Q: The target is a leucine-rich repeat-containing protein from Candidatus Electronema aureum: MSKEEALRRIKEAAETGATELNLDFQKLTELPLELFQLTNLTCLALVHNHLTSLPPEIVQLTNLRELWLYGNPLTSPPIEIAYKGIKAIREYFAAAKEGTKE

The starting binder is a nanobody, numbered sequentially rather than by an antibody scheme: QVQLVESGGGLVQAGGSLRLSCAASGATISSFLMTWFRQAPGKEREFVAAVSASSSFTTYLPSVKGRFTISRDNAKNTVYLQMSSLKPEDTAVYYCGGNSNPDIFLDPSIDYWGQGTQVTVSS

Where does it sit?

A: Every structure and effect on binding here is computed, not measured. The binder's CDR2 lies across the target's strands, near target Trp68, while its framework covers target Phe25 and Tyr70. CDR3 runs along the backbone of target Leu67 to Tyr70 and reaches a helical patch around target Ile79 and Tyr83.

Q: With that design as the current lead, what comes of giving the binder aspartate in place of Thr59 and phenylalanine in place of Leu106?

A: Predicted affinity falls sharply, and no reliable pose emerges. Binder Thr59, in CDR2, hydrogen-bonds to target Asn22 and Asp24, so aspartate may meet charge repulsion. Binder Leu106, in CDR3, nestles among target Leu69, Ile79, Ala82 and Tyr83, where a ring may not fit. Either mutation could be responsible.

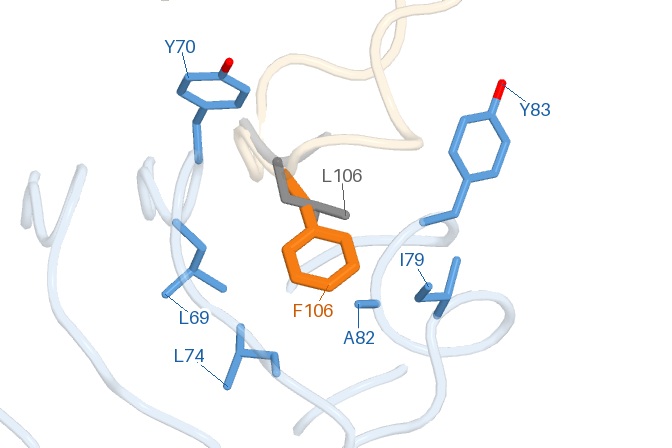
Phenylalanine in place of Leu106 near target Leu69, Ile79 and Tyr83, with the old side chain gray, the new one orange and target residues blue. These views use one predicted model apiece and draw its polar contacts as dashes; the text counts only contacts that most of the models share.

Q: What about isoleucine in place of Val51 and methionine in place of Phe105?

A: The modelled interaction gets weaker. Binder position 51, in CDR2, only grazes target Trp68 either way. In CDR3, methionine keeps the backbone hydrogen bonds to target Leu67, Leu69 and Tyr70 and the packing against Trp68 and Tyr70, but misses target Val47, which the ring reaches.

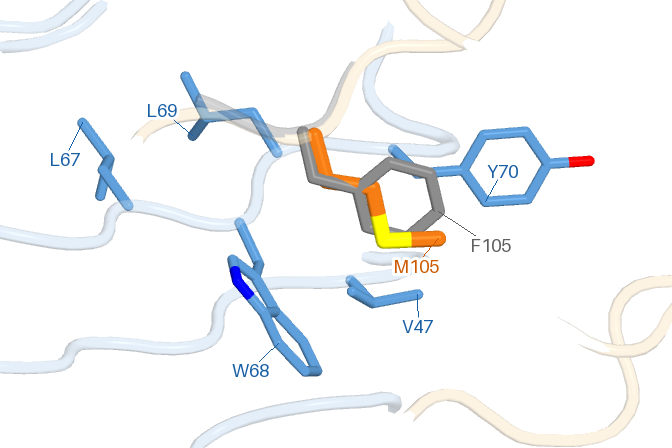
Methionine in place of Phe105, beside target Val47, Trp68 and Tyr70.

Q: And tyrosine in place of Phe57, asparagine in place of Thr59 and tyrosine in place of Pro102?

A: The modelled interface deteriorates. Both new CDR2 residues hydrogen-bond to target Asp24, but binder Tyr57 leaves target Glu20 and Leu21, and binder Asn59 loses threonine's packing and its bond to target Asn22. Binder position 102, in CDR3, stays peripheral. The lost packing may outweigh the new hydrogen bond.

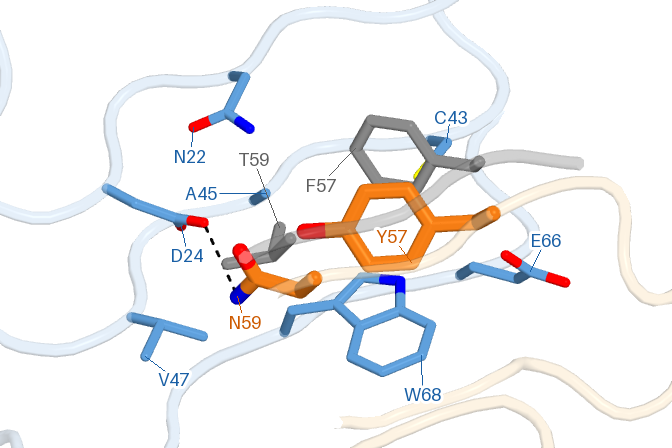
Tyrosine in place of Phe57 and asparagine in place of Thr59, near target Asn22, Asp24 and Trp68.

Q: What does methionine in place of Phe105 do alone?

A: Predicted affinity falls. Contact with target Val47 goes again, and binder Ile104 slips off target Tyr83, as in the paired trial. This mutation is enough to do harm, perhaps because a flexible chain fills the space less well than a ring.

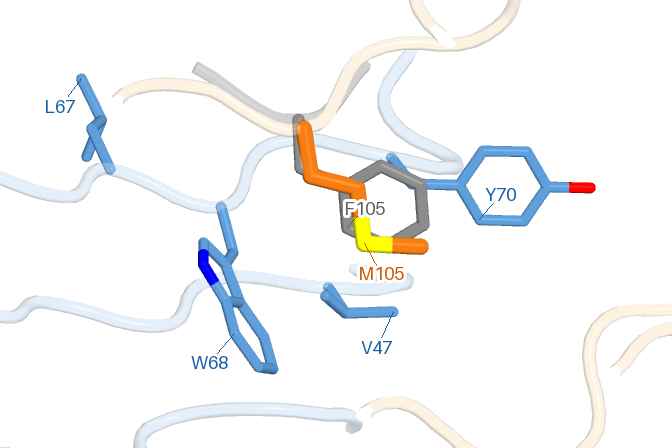
Methionine in place of Phe105, with target Val47, Leu67, Trp68 and Tyr70.

Q: How about glycine in place of Ile104 and leucine in place of Asp107, both in CDR3?

A: The modelled interaction weakens. Glycine gives up the packing against target Tyr83 and Gly85, and leucine only skims target Tyr70, where aspartate rests. Binder Asp103 also loses its hold on target Ile86, suggesting that the loop shifts.

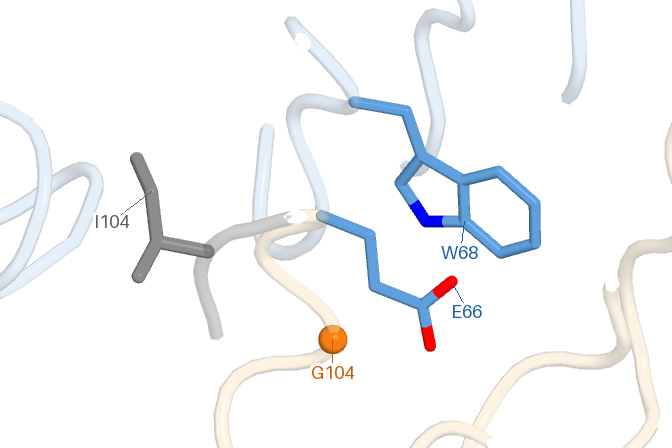
Glycine in place of Ile104, with the old binder laid onto the new pose and target Glu66 and Trp68 drawn.

Q: And asparagine in place of Ile104 with leucine in place of Phe105?

A: Predicted affinity drops. Asparagine trades nonpolar packing for a hydrogen bond to the backbone of target Ala82. Leucine loses target Val47 and the backbone bond to target Leu67, while binder Leu106 leaves target Ile79. CDR3 seems less well seated.

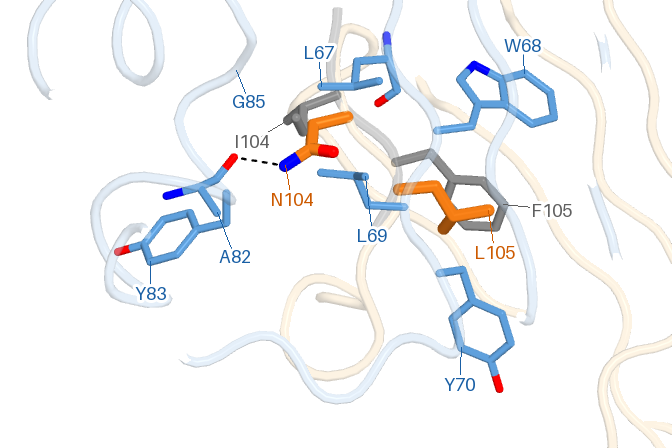
Leucine in place of Phe105 and asparagine in place of Ile104, near target Trp68, Tyr70 and Ala82.

Q: What follows from asparagine in place of Ser55 and valine in place of Phe105?

A: The modelled interface deteriorates. Binder position 55, in CDR2, has no consistent contact before or after. Valine keeps target Tyr70 but loses target Val47, Trp68 and the bond to Leu67, so it is probably too short.

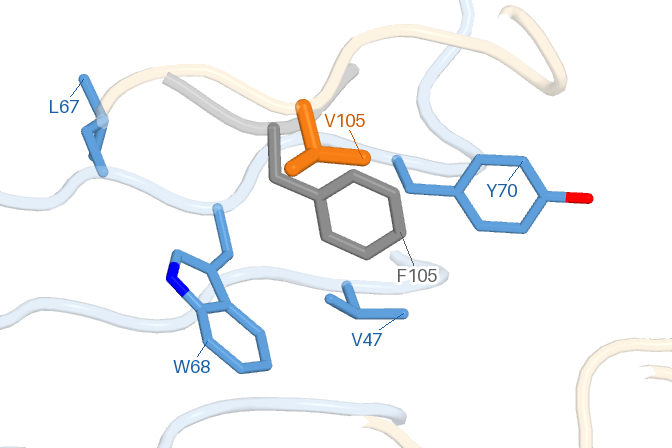
Valine in place of Phe105, beside target Val47, Trp68 and Tyr70.

Q: Suppose CDR2 takes histidine in place of Ser52, isoleucine in place of Ser55 and leucine in place of Thr59?

A: The modelled interaction gets much weaker, with no trustworthy pose to inspect. Leucine's side chain cannot make threonine's hydrogen bonds to target Asn22 and Asp24, and histidine may crowd target Trp68, where the small serine sits. The trial cannot separate these effects.

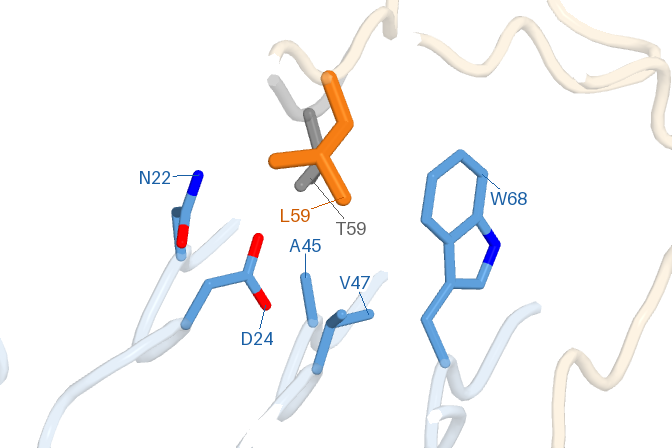
Leucine in place of Thr59, near target Asn22, Asp24 and Trp68.

Q: What of phenylalanine in place of Ala50 and methionine in place of Asp103?

A: Predicted affinity falls steeply, and the binder's placement becomes uncertain. Binder Ala50, in CDR2, already touches target Trp68, so a ring may clash. Methionine would presumably also forfeit the hydrogen bond from binder Asp103, in CDR3, to the backbone of target Ile86.

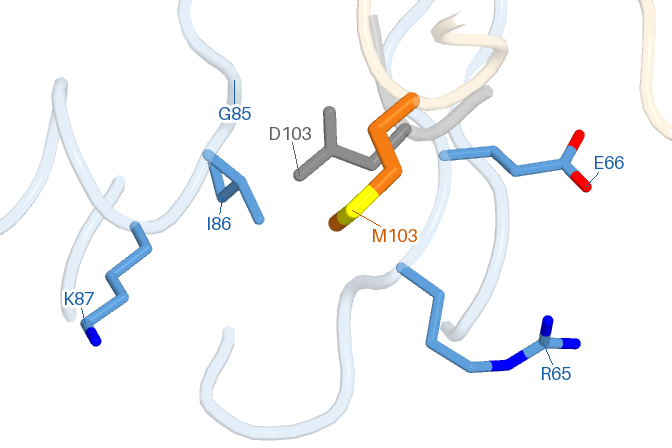
Methionine in place of Asp103, near target Gly85, Ile86 and Lys87.

Q: And valine in place of Ser55 with leucine in place of Phe57?

A: Predicted affinity is about level, and the current lead stays. Valine, like serine, finds no lasting partner. Leucine keeps target Ala45 and Trp68 but loses Glu20, Leu21 and Cys43. A new backbone hydrogen bond from binder Thr58 to target Asn22 may compensate.

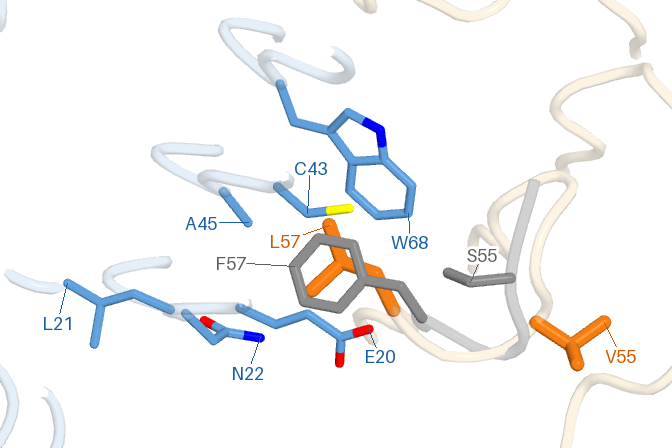
Leucine in place of Phe57 and valine in place of Ser55, near target Glu20, Ala45 and Trp68.

Q: How do alanine in place of Phe105 and phenylalanine in place of Leu106 fare?

A: The modelled interface deteriorates badly, leaving no dependable pose. Alanine removes the ring that lies against target Val47, Trp68 and Tyr70, while phenylalanine may overfill the neighbouring helical patch. This is another large loss involving binder Phe106, again with a second mutation present.

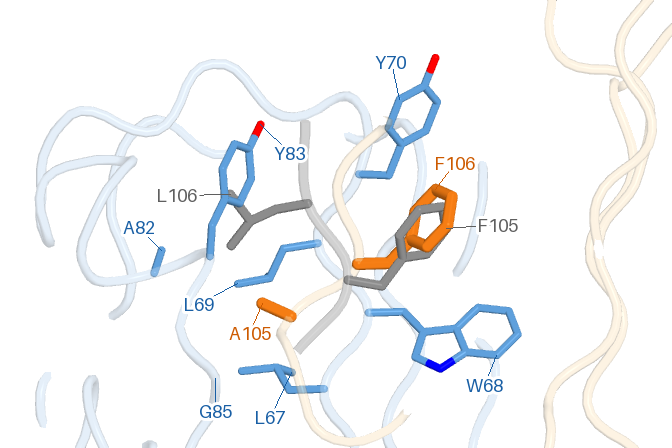
Alanine in place of Phe105 and phenylalanine in place of Leu106, near target Trp68, Tyr70 and Tyr83.

Q: What about just glutamine in place of Thr59?

A: The modelled interaction gets weaker. Glutamine retains the hydrogen bonds to target Asn22 and Asp24 and still lies against target Trp68, so the contacts do not explain the result.

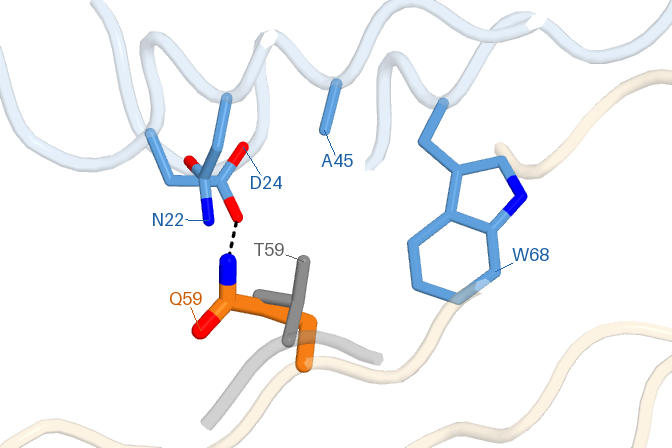
Glutamine in place of Thr59, beside target Asn22, Asp24 and Trp68.

Q: And arginine in place of Leu33, glycine in place of Ala50 and tyrosine in place of Phe105?

A: Predicted affinity falls. In CDR1, arginine meets target Trp68 as leucine does, but glycine hardly reaches that ring. Tyrosine keeps the backbone bonds while losing target Val47 and Trp68. Thinner packing around the tryptophan is a plausible cause.

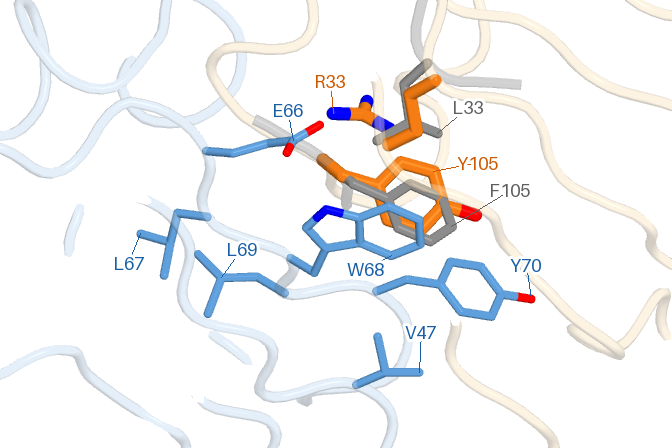
Tyrosine in place of Phe105 and arginine in place of Leu33, near target Glu66, Trp68 and Tyr70.

Q: What happens with serine in place of Pro102 and valine in place of Ile104?

A: Predicted affinity rises, and this becomes the current lead. Valine keeps target Gly85 and exchanges target Tyr83 for Leu69 and Ile86. The new serine only brushes target Tyr83, while binder Ser52 gains a hydrogen bond to target Glu66. Removing proline may help a smaller nonpolar side chain settle, but neither mutation is tested alone.

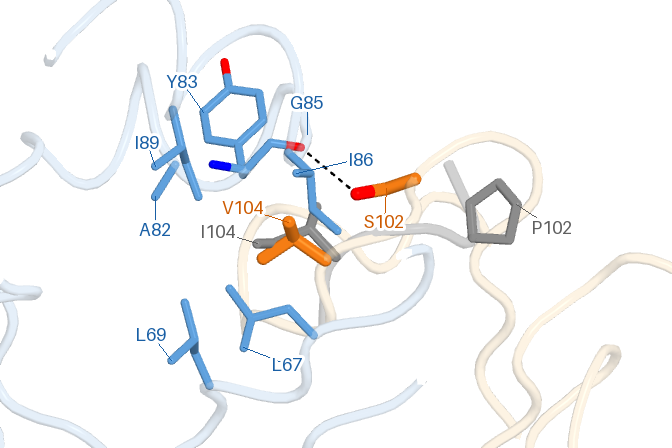
Valine in place of Ile104 and serine in place of Pro102, near target Leu69, Tyr83 and Ile86.

Q: On that design, what does glycine in place of Pro108 do?

A: The modelled interface improves, and the mutation is carried forward. This CDR3 position gives up its packing against target Ile79 and Tyr83. However, binder Phe47 now reaches target Val47, and the backbones of binder Ala53 and Ser54 hydrogen-bond to target Glu66. A more flexible loop may let the rest of the binder fit more closely.

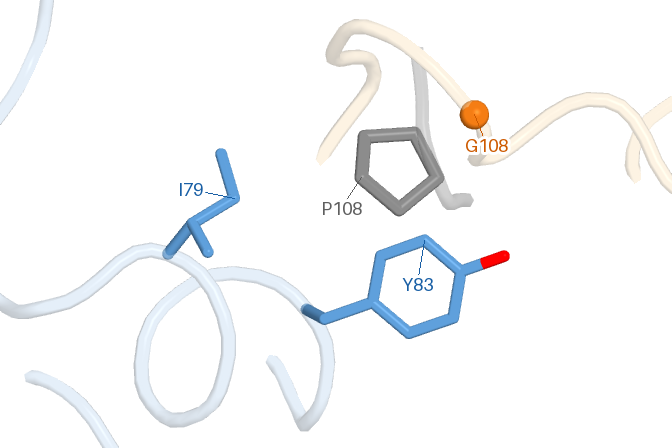
Glycine in place of Pro108, beside target Ile79 and Tyr83.

Q: And tyrosine in place of Asp107?

A: The modelled interaction weakens. Tyrosine still lies against target Tyr70 but lacks the hydrogen bond that aspartate makes in the current lead to the backbone of target Gly71. Binder Ser52 and Ser54 also lose their bonds to target Glu66, which a new bond from binder Ser56 to target Glu20 apparently cannot offset.

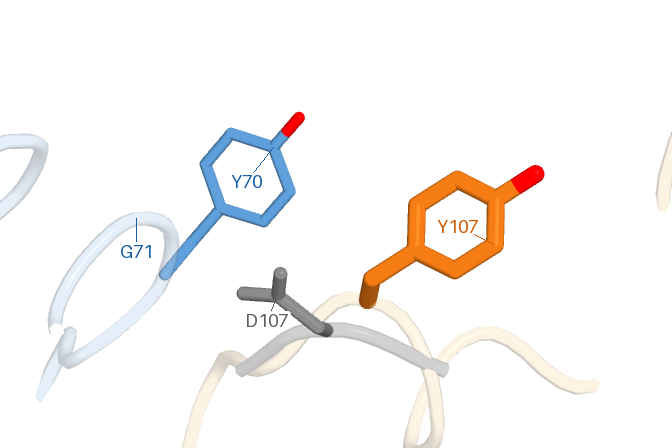
Tyrosine in place of Asp107, beside target Tyr70 and Gly71.

Q: What about leucine in place of both Phe105 and Asp107?

A: Predicted affinity falls. Binder Leu105 keeps the backbone bonds but loses target Val47, and binder Leu107 loses the bond to target Gly71. CDR2 bonds to target Glu66 disappear again. The resemblance to the previous trial points toward the missing aspartate.

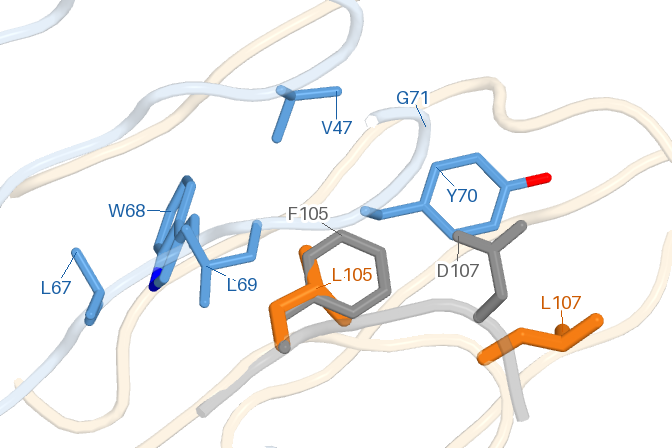
Leucine in place of both Phe105 and Asp107, near target Val47, Tyr70 and Gly71.

Q: And alanine in place of Thr58, leucine in place of Asn99 and leucine in place of Phe105?

A: The modelled interaction gets much stronger, making this the current lead. Binder Leu105 keeps the backbone bonds and its packing against target Trp68 and Tyr70, though not Val47. Binder position 58, in CDR2, loses only glancing contacts, and position 99, in CDR3, has no stable contact either way. Binder Thr59 now rests against target Asn22 instead of hydrogen-bonding to it. These contacts do not explain so large a gain. Changes in loop shape might, but no single mutation can take the credit.

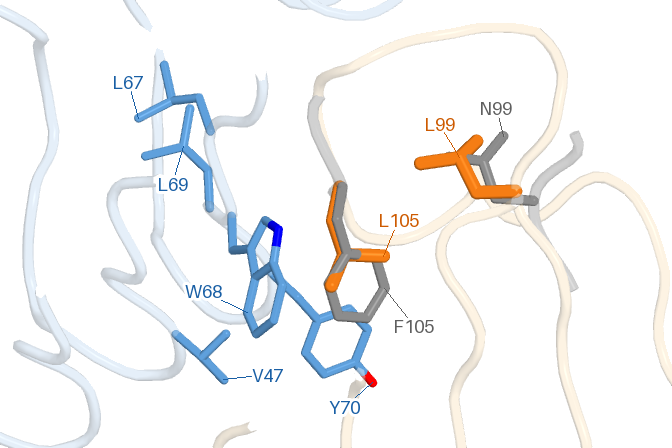
Leucine in place of both Phe105 and Asn99, with target Leu67, Trp68 and Tyr70.

Q: Which design is best overall?

A: That one, with predicted affinity far above the start. It carries Ala58, Leu99, Ser102, Val104, Leu105 and Gly108: QVQLVESGGGLVQAGGSLRLSCAASGATISSFLMTWFRQAPGKEREFVAAVSASSSFATYLPSVKGRFTISRDNAKNTVYLQMSSLKPEDTAVYYCGGLSNSDVLLDGSIDYWGQGTQVTVSS

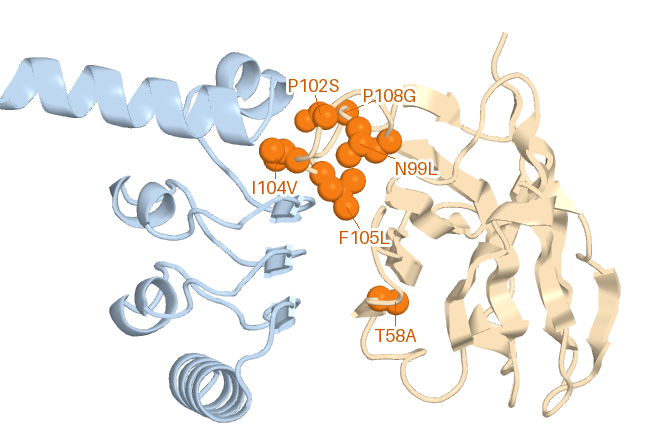
The whole final complex, with the target pale blue, the binder pale orange and side chains that differ from the start as orange spheres.

Q: What does this target want from a binder?

A: The predictions favor a CDR3 whose backbone pairs with target Leu67, Leu69 and Tyr70, with nonpolar side chains at binder positions 104 to 106 and aspartates at 103 and 107 to bond to the target's backbone. Valine suits binder position 104 and leucine 106. Position 105 takes phenylalanine or, depending on the accompanying mutations, leucine. Designs that replace binder Pro102 with serine and Pro108 with glycine are also favored.

Elsewhere, they favor binder Leu33, a small Ala50 and a nonpolar residue at 57 around target Trp68, threonine at 59 facing target Asp24, and CDR2 serines bonding to target Glu20 and Glu66. Binder Phe37, Phe47, Leu61 and Pro62 cover target Tyr70 and Phe25, though no trial varies them.

The clearest things to avoid in the binder are methionine at 105 and glutamine at 59, each unfavorable alone. Replacing Asp107 also looks costly, with tyrosine unfavorable by itself. Combined mutations argue more tentatively against rings at 50 or 106, glycine or asparagine at 104, and alanine, valine or tyrosine at 105.